User: My target is a GIY-YIG domain-containing protein from Eubacteriales: MDRARKKELLQQFKEMKPEMGVYMFKSINTNTVYLGCDKNIKATINGDRFKLNSKNHRCKKLQKDWNENKEENFEIKMVEVLPYDKDESKVDYSEDLKILLEICKDRFIEENVEEI

My starting antibody Fv is: VH: EVQLVESGGGLVQPGGSLRLSCAASGFNISGMALNWVRQAPGKGLEWVGEIKKDGNDETTHYAESVKGRFTISRDDSKNSLYLQMNSLKTEDTAVYYCARGPNWFAGLRLSSSKRNPWGQGTTVTVSS VL: DIVMTQTPLSLSVTPGQPASISCKSSQSLLDDRGINLLNWVLQKPGQSPQRLIYEGSNRGSGVPDRFSGSGSGTDFTLKISRVEAEDVGVYYCMQDYDLLTFGQGTKLEIK

A model of the two together, with the target as the first chain:
Amino acid sequence: MDRARKKELLQQFKEMKPEMGVYMFKSINTNTVYLGCDKNIKATINGDRFKLNSKNHRCKKLQKDWNENKEENFEIKMVEVLPYDKDESKVDYSEDLKILLEICKDRFIEENVEEI
Amino acid sequence: EVQLVESGGGLVQPGGSLRLSCAASGFNISGMALNWVRQAPGKGLEWVGEIKKDGNDETTHYAESVKGRFTISRDDSKNSLYLQMNSLKTEDTAVYYCARGPNWFAGLRLSSSKRNPWGQGTTVTVSS
Amino acid sequence: DIVMTQTPLSLSVTPGQPASISCKSSQSLLDDRGINLLNWVLQKPGQSPQRLIYEGSNRGSGVPDRFSGSGSGTDFTLKISRVEAEDVGVYYCMQDYDLLTFGQGTKLEIK
Repeated sequence: MDRARKKELLQQFKEMKPEMGVYMFKSINTNTVYLGCDKNIKATINGDRFKLNSKNHRCKKLQKDWNENKEENFEIKMVEVLPYDKDESKVDYSEDLKILLEICKDRFIEENVEEI
Repeated sequence: EVQLVESGGGLVQPGGSLRLSCAASGFNISGMALNWVRQAPGKGLEWVGEIKKDGNDETTHYAESVKGRFTISRDDSKNSLYLQMNSLKTEDTAVYYCARGPNWFAGLRLSSSKRNPWGQGTTVTVSS
Repeated sequence: DIVMTQTPLSLSVTPGQPASISCKSSQSLLDDRGINLLNWVLQKPGQSPQRLIYEGSNRGSGVPDRFSGSGSGTDFTLKISRVEAEDVGVYYCMQDYDLLTFGQGTKLEIK
């Protein structure tokens, strides 16, 4: 087993239960927030950064803001983490994540931050 | 705008009853813990009780001074919190506030809002 | 019940000077996420309470940055870097780790 293969297997083992929940890209200059939810927040944030840097993100408003104001103008983080159920047979969290996302959206609306 | 407005206060004789209401606007109380807090004249803030709802599980907790006499309820469809006060004593004379607690989801306490959680208050006077 | 103890109970401050209020809880307020469930509340004369600080150190909406909260676990401090006349009132620490309990209050007056 070569070094690259061994490293790949160790990484897969460590990521068997990646953090899931709600994440954000919040712009300081425009007072707007892009919110999403996923079963692997860390990978999704990294993927969105890559798309934004490549000018290929699906959210046009976020892409424009990223291009004009640069990454340092954004607060990028997990907003809420959803723990895995103790019953390991549960593998579909899509409805829970959608509900959690809506709760987070309501919080930003309450704080007068525009969702994009 | 986000606010909580209490109503139903007034003058009542010892042994009497009174029902307070707290109407929320600008946010949804569904899934939140909600509290009643009171302040007797010239005194500090005193917790009265909590109603917490996590899914279908609704629980209440009361300060010892009001247990058995006060009942907290909520109506999420009317976005309102209630305090039924029975067997009132002169010691129950106070301004009564409602206050927001955290949202609960799937057994988790969620992060707090930056918005002020306190209502405006309603005055209850228990006197002969 | 979690007991909250404030010191001092009364404070007289010259305008423009700093002020500091201590709050101690009978048990740790640090939750399993690493968040301190400690709040600071101000009640100005004739007004309803307003929350200044939540989760140990976060300022509420519209709260001036001269107010800061610090501490962790059982020991917490509210600091006002420069007291203004509008800061007069009673300051309470409040835990929301297990139900709600309040400190006795600290009355702040202008000298």

Where do they meet?

Advisor: Mostly at heavy-chain CDR-H3. Numbering each chain sequentially, heavy-chain Phe105 and Leu110 cover a hydrophobic patch around target Leu100 and Ile103, while heavy-chain Arg100, Ser113, Lys114 and Arg115 meet an acidic pair, target Glu110 and Glu111. Every structure and binding verdict here is computed, not measured.

User: Heavy-chain Asn103 grazes target Ile103, and heavy-chain Leu110 rests against target Glu80, Leu100 and Ile103. Does N103I with L110W improve binding?

Advisor: Yes, in the prediction, so this mutant becomes the parent sequence. The isoleucine packs against target Ile103, and the tryptophan against target Glu80, Leu82 and Leu100. Added hydrophobic burial may outweigh losing heavy-chain Ser111's hydrogen bonds to target Glu80 and heavy-chain Phe105's contact with target Leu100.

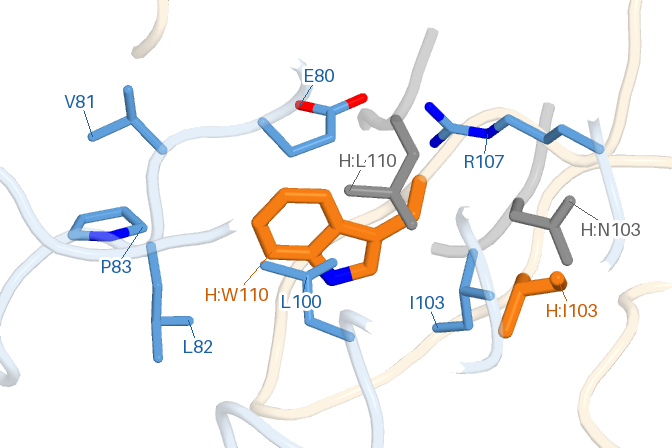
Heavy-chain L110W and N103I near target Glu80, Leu82 and Ile103, with old side chains gray, new ones orange and target residues blue. The close-ups each come from a single predicted structure, whose polar contacts are dashed; only those that persist from model to model count as bonds in the text.

User: Rate heavy-chain E58L, W110L and K114R together. Glu58, in CDR-H2, has no steady partner, Trp110 covers the patch, and Lys114 touches target Glu111.

Advisor: Very harmful, most likely. No reliable bound arrangement is predicted, so contacts cannot say which replacement is responsible.

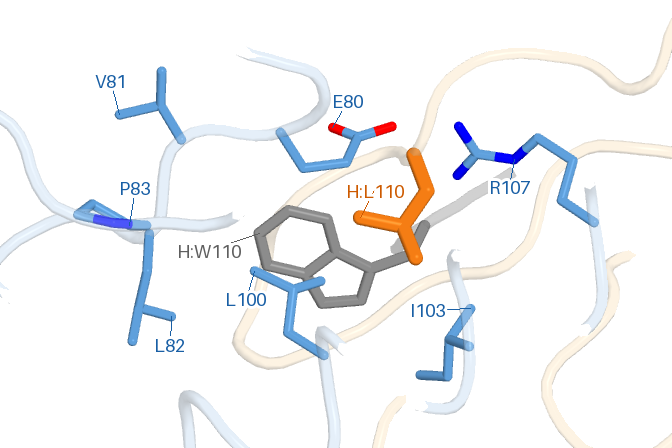
Heavy-chain W110L near target Glu80, Leu82 and Leu100.

User: Heavy-chain Ile103 touches target Ile103, and heavy-chain Phe105 meets target Asp96, Ile99 and Ile103. What would you expect from I103W with F105N?

Advisor: Expect much weaker binding, with no dependable modelled complex. Polar asparagine may cover the patch poorly, or tryptophan may crowd it.

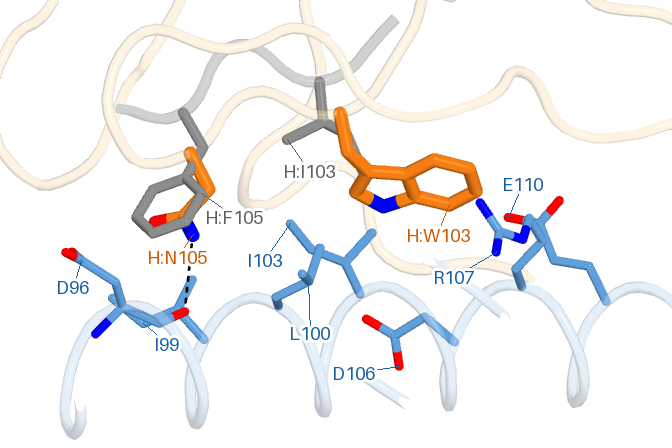
Heavy-chain F105N and I103W near target Asp96, Ile99 and Ile103.

User: Heavy-chain Arg100 forms a salt bridge with target Glu110. Is R100W an upgrade?

Advisor: No, a large predicted downgrade, leaving the antibody's placement uncertain. A bulky neutral ring cannot replace the charge pair, which probably anchors the loop.

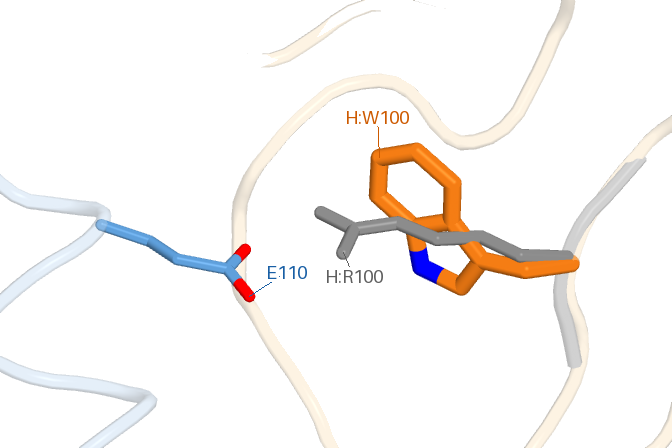
Heavy-chain R100W, overlaid on the parent sequence's pose, beside target Glu110.

User: Heavy-chain Ile103 lies against target Ile103, and heavy-chain Ser111 makes a backbone hydrogen bond to target Arg107. Estimate whether I103F with S111Q improves, impairs or maintains binding.

Advisor: It is predicted to maintain it, so the parent sequence stays. Both contacts survive, plausibly because phenylalanine is also hydrophobic and a backbone bond needs no particular side chain.

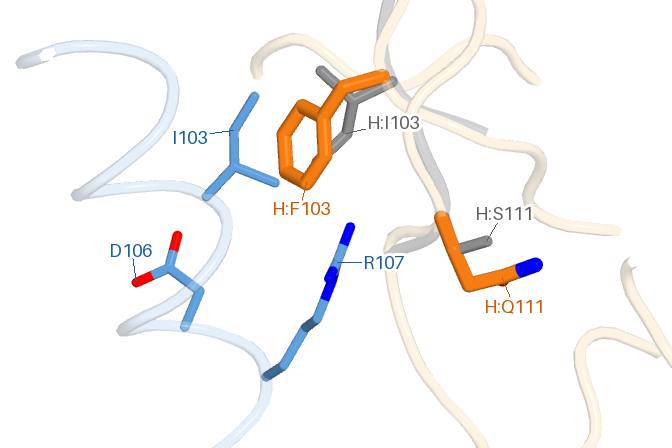
Heavy-chain S111Q and I103F near target Ile103 and Arg107.

User: Heavy-chain Ser113 touches and hydrogen-bonds to target Glu110. Does S113R improve binding?

Advisor: No, it makes predicted binding worse. Arginine keeps the packing and forms a salt bridge with target Glu110, but this spot may suit a short side chain better than a long, flexible one.

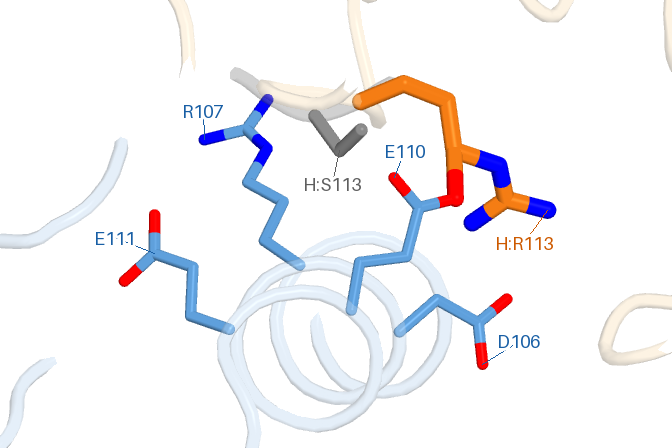
Heavy-chain S113R near target Arg107, Glu110 and Glu111.

User: Rate heavy-chain L108H, S111D and S112W together. Leu108 contacts target Pro83, while Ser111 bonds to target Arg107 and Ser112 brushes it.

Advisor: Most likely very harmful, with no convincing complex predicted. Lost hydrophobic contact, added negative charge near an acidic surface, or bulk could each contribute.

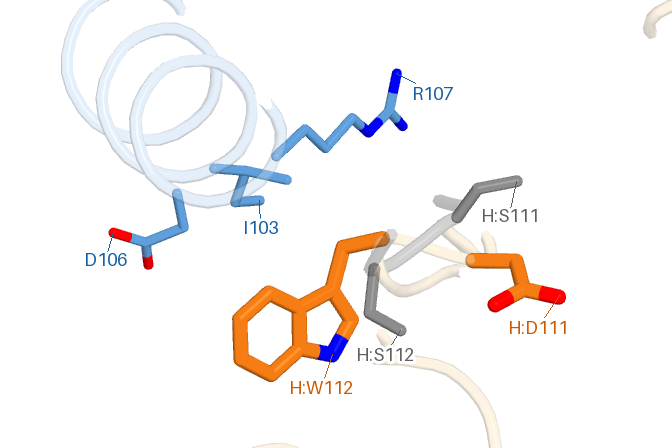
Heavy-chain S112W and S111D near target Asp106 and Arg107.

User: What would you expect from heavy-chain R100G with S111T? The arginine pairs with target Glu110, and the serine's backbone with target Arg107.

Advisor: Expect far weaker binding, without a trustworthy pose. Losing the salt bridge is a plausible cause, as with R100W, though threonine's effect is not isolated.

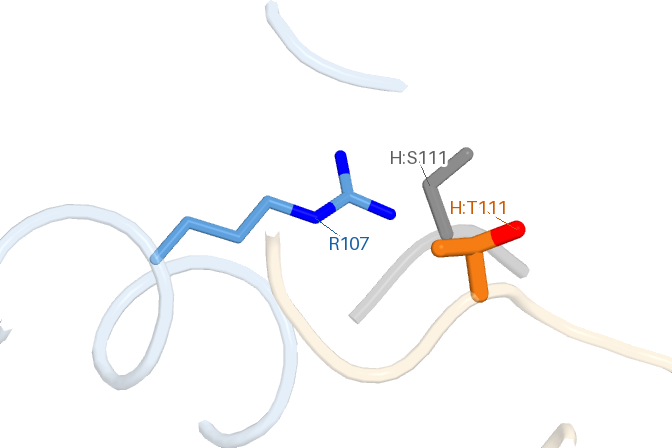
Heavy-chain S111T beside target Arg107.

User: Heavy-chain Phe105 sits on the patch, Lys114 touches target Glu111, and Arg115 hydrogen-bonds with target Glu110 and Glu111. Is combining F105I, K114N and R115H an upgrade?

Advisor: No, a steep predicted downgrade, with no clear docking arrangement. Removing an aromatic ring and two positive charges may weaken both parts of the site.

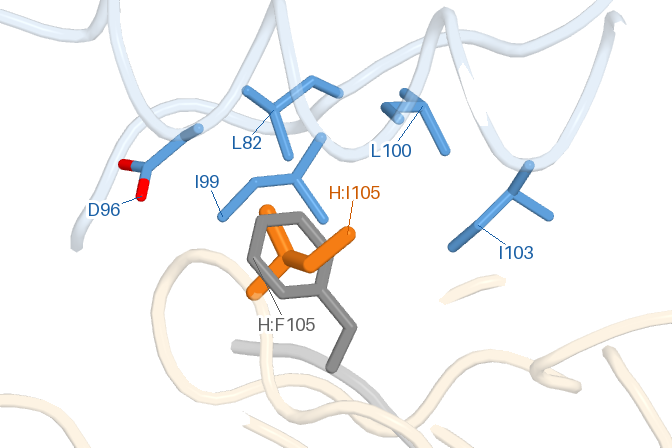
Heavy-chain F105I near target Asp96, Ile99 and Ile103.

User: Heavy-chain Trp110 covers target Glu80, Leu82 and Leu100. Estimate the effect of W110K.

Advisor: It likely impairs binding severely, and the prediction finds no reliable pose. Lysine could in principle pair with the glutamate, but the leucines probably need a hydrophobic partner.

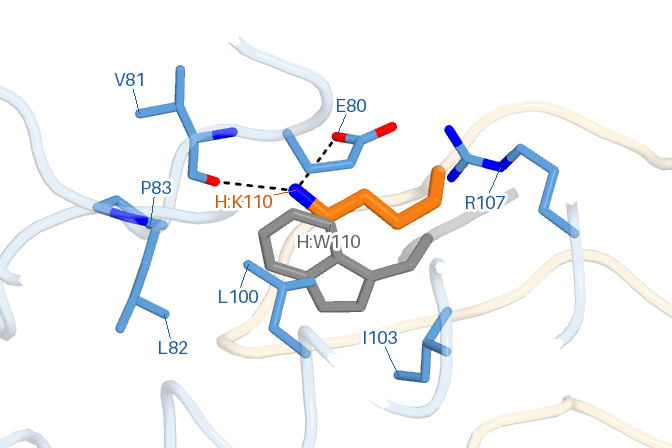
Heavy-chain W110K near target Glu80, Leu82 and Leu100.

User: Heavy-chain Ser111, Ser113 and Lys114 contact target Arg107, Glu110 and Glu111, respectively. Does combining S111G, S113N and K114H improve binding?

Advisor: No, predicted binding is much worse, and the new contacts are uncertain. Glycine may loosen the loop, while the other replacements may disturb its fit against the glutamates.

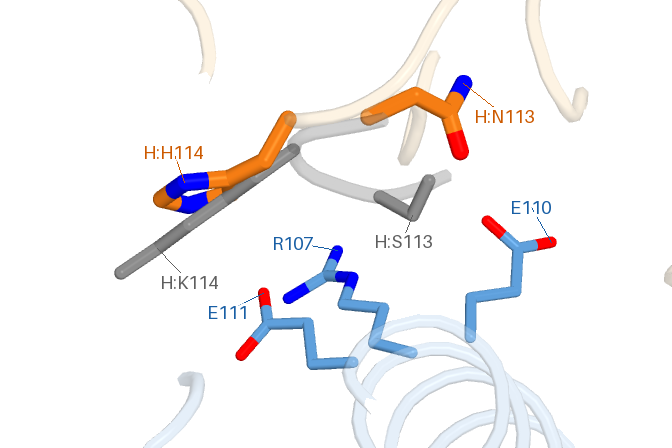
Heavy-chain K114H and S113N near target Glu110 and Glu111.

User: Heavy-chain Met32, in CDR-H1, only skims target Glu110. Rate M32H.

Advisor: Beneficial, by the prediction, and this mutant becomes the parent sequence. Histidine makes no lasting target contact, but heavy-chain Ser113 gains packing against target Arg107 and Glu111. The effect may be indirect, through the positioning of CDR-H3.

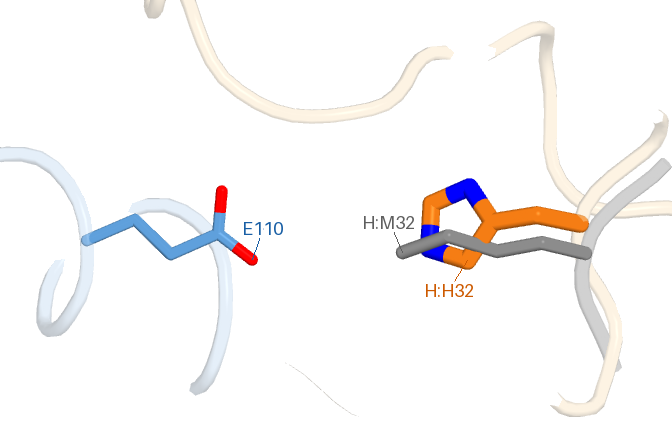
Heavy-chain M32H with target Glu110.

User: Heavy-chain Trp110 still meets target Glu80, Leu82 and Leu100. What would you expect from W110L alone?

Advisor: Expect weaker binding. Leucine trades target Leu82 for Ile103. Heavy-chain Phe105 regains target Leu100 and heavy-chain Ser111 bonds to target Glu80 again, but heavy-chain Ser113 loses packing against the acidic pair. In this loop, the losses apparently outweigh the gains.

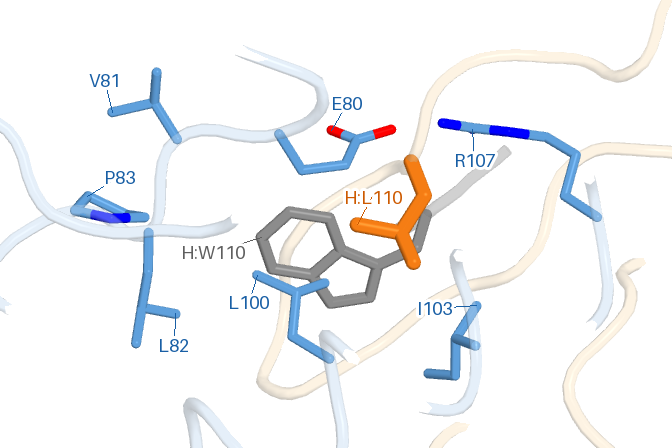
Heavy-chain W110L near target Leu82, Leu100 and Ile103.

User: Heavy-chain Ser113 nestles against target Arg107, Glu110 and Glu111, hydrogen-bonding to Glu110. Is S113D an upgrade?

Advisor: No, a severe predicted downgrade, with no settled complex. Aspartate's negative charge probably repels the two glutamates.

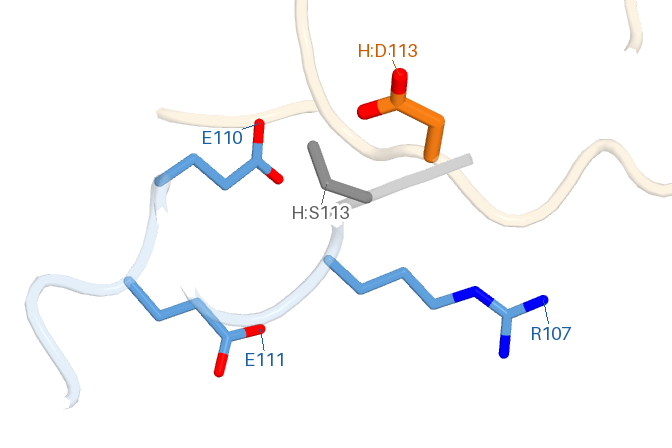
Heavy-chain S113D near target Arg107, Glu110 and Glu111.

User: Heavy-chain Ile103 and Trp110 lie on the patch, and heavy-chain Ser112 grazes target Arg107. Estimate the effect of combining I103N, W110L and S112P.

Advisor: It is predicted to improve binding, giving the new parent sequence. Asparagine only brushes target Ile103, leucine meets target Glu80, Leu100 and Ile103, and proline skims target Arg107 and Glu111. Heavy-chain Phe105 gains target Leu82 and Leu100, and heavy-chain Ser111 gains a backbone bond to target Glu80, though heavy-chain Ser113 loses target Glu111. Proline may stiffen the loop in a shape that suits leucine, but no mutant isolates it.

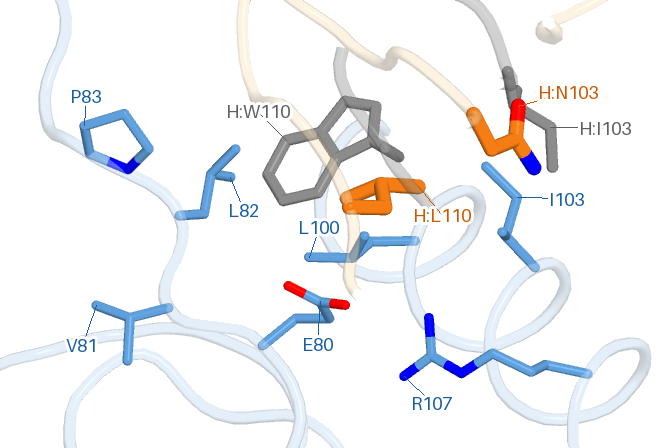
Heavy-chain W110L and I103N near target Glu80, Leu100 and Ile103.

User: Heavy-chain Gly26, in CDR-H1, just reaches target Glu110, the salt-bridge partner of heavy-chain Arg100. Does G26E with R100K improve binding?

Advisor: No, it makes predicted binding worse. Lysine keeps the salt bridge, and the new glutamate only grazes target Glu110. Heavy-chain Phe27 and Arg115 gain packing against target Glu110 and Glu111, respectively, but heavy-chain Phe105 loses target Leu82 and heavy-chain Ser113 loses its hydrogen bond. Charge repulsion or lysine's shorter reach could be responsible.

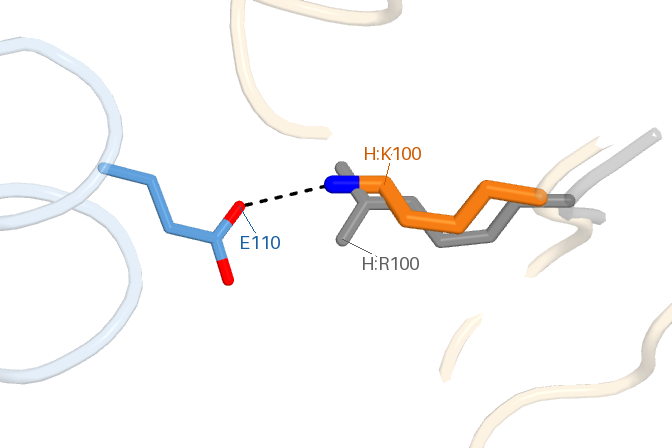
Heavy-chain R100K beside target Glu110.

User: Which design comes out best?

Advisor: The one differing from the start by heavy-chain M32H and S112P: VH: EVQLVESGGGLVQPGGSLRLSCAASGFNISGHALNWVRQAPGKGLEWVGEIKKDGNDETTHYAESVKGRFTISRDDSKNSLYLQMNSLKTEDTAVYYCARGPNWFAGLRLSPSKRNPWGQGTTVTVSS VL: DIVMTQTPLSLSVTPGQPASISCKSSQSLLDDRGINLLNWVLQKPGQSPQRLIYEGSNRGSGVPDRFSGSGSGTDFTLKISRVEAEDVGVYYCMQDYDLLTFGQGTKLEIK

Its predicted binding is far better than the start's, with moderate confidence in the modelled interface.

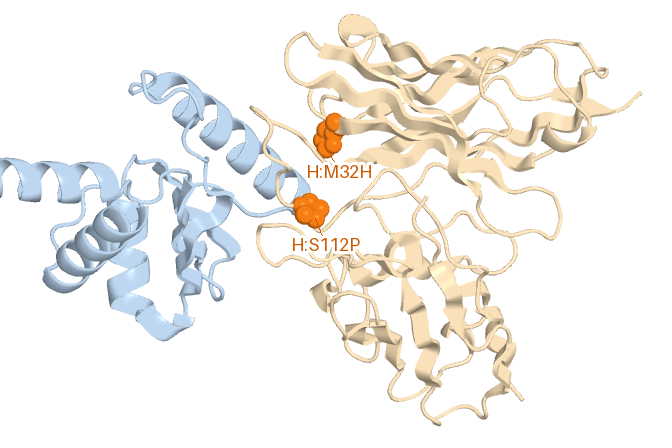
The final complex, with the target pale blue, the binder pale orange, and heavy-chain His32 and Pro112 as orange spheres.

User: What does this target want from a binder?

Advisor: The predictions favor hydrophobic cover for the patch and positive charge beside the acidic pair, through heavy-chain rather than light-chain contacts. On the heavy chain, that means phenylalanine at 105, leucine at 108 against target Pro83, and leucine or tryptophan at 110, depending on the surrounding loop. Heavy-chain Arg100 supplies the salt bridge to target Glu110, supported by small, neutral Ser113 and basic Lys114 and Arg115, while Ser111 bonds to target Glu80 and Arg107. Heavy-chain His32 and Pro112 may help by shaping the loop.

The predictions disfavor giving up heavy-chain Arg100, putting polar or charged side chains at heavy-chain 105 or 110, and placing arginine or, especially, aspartate at heavy-chain 113.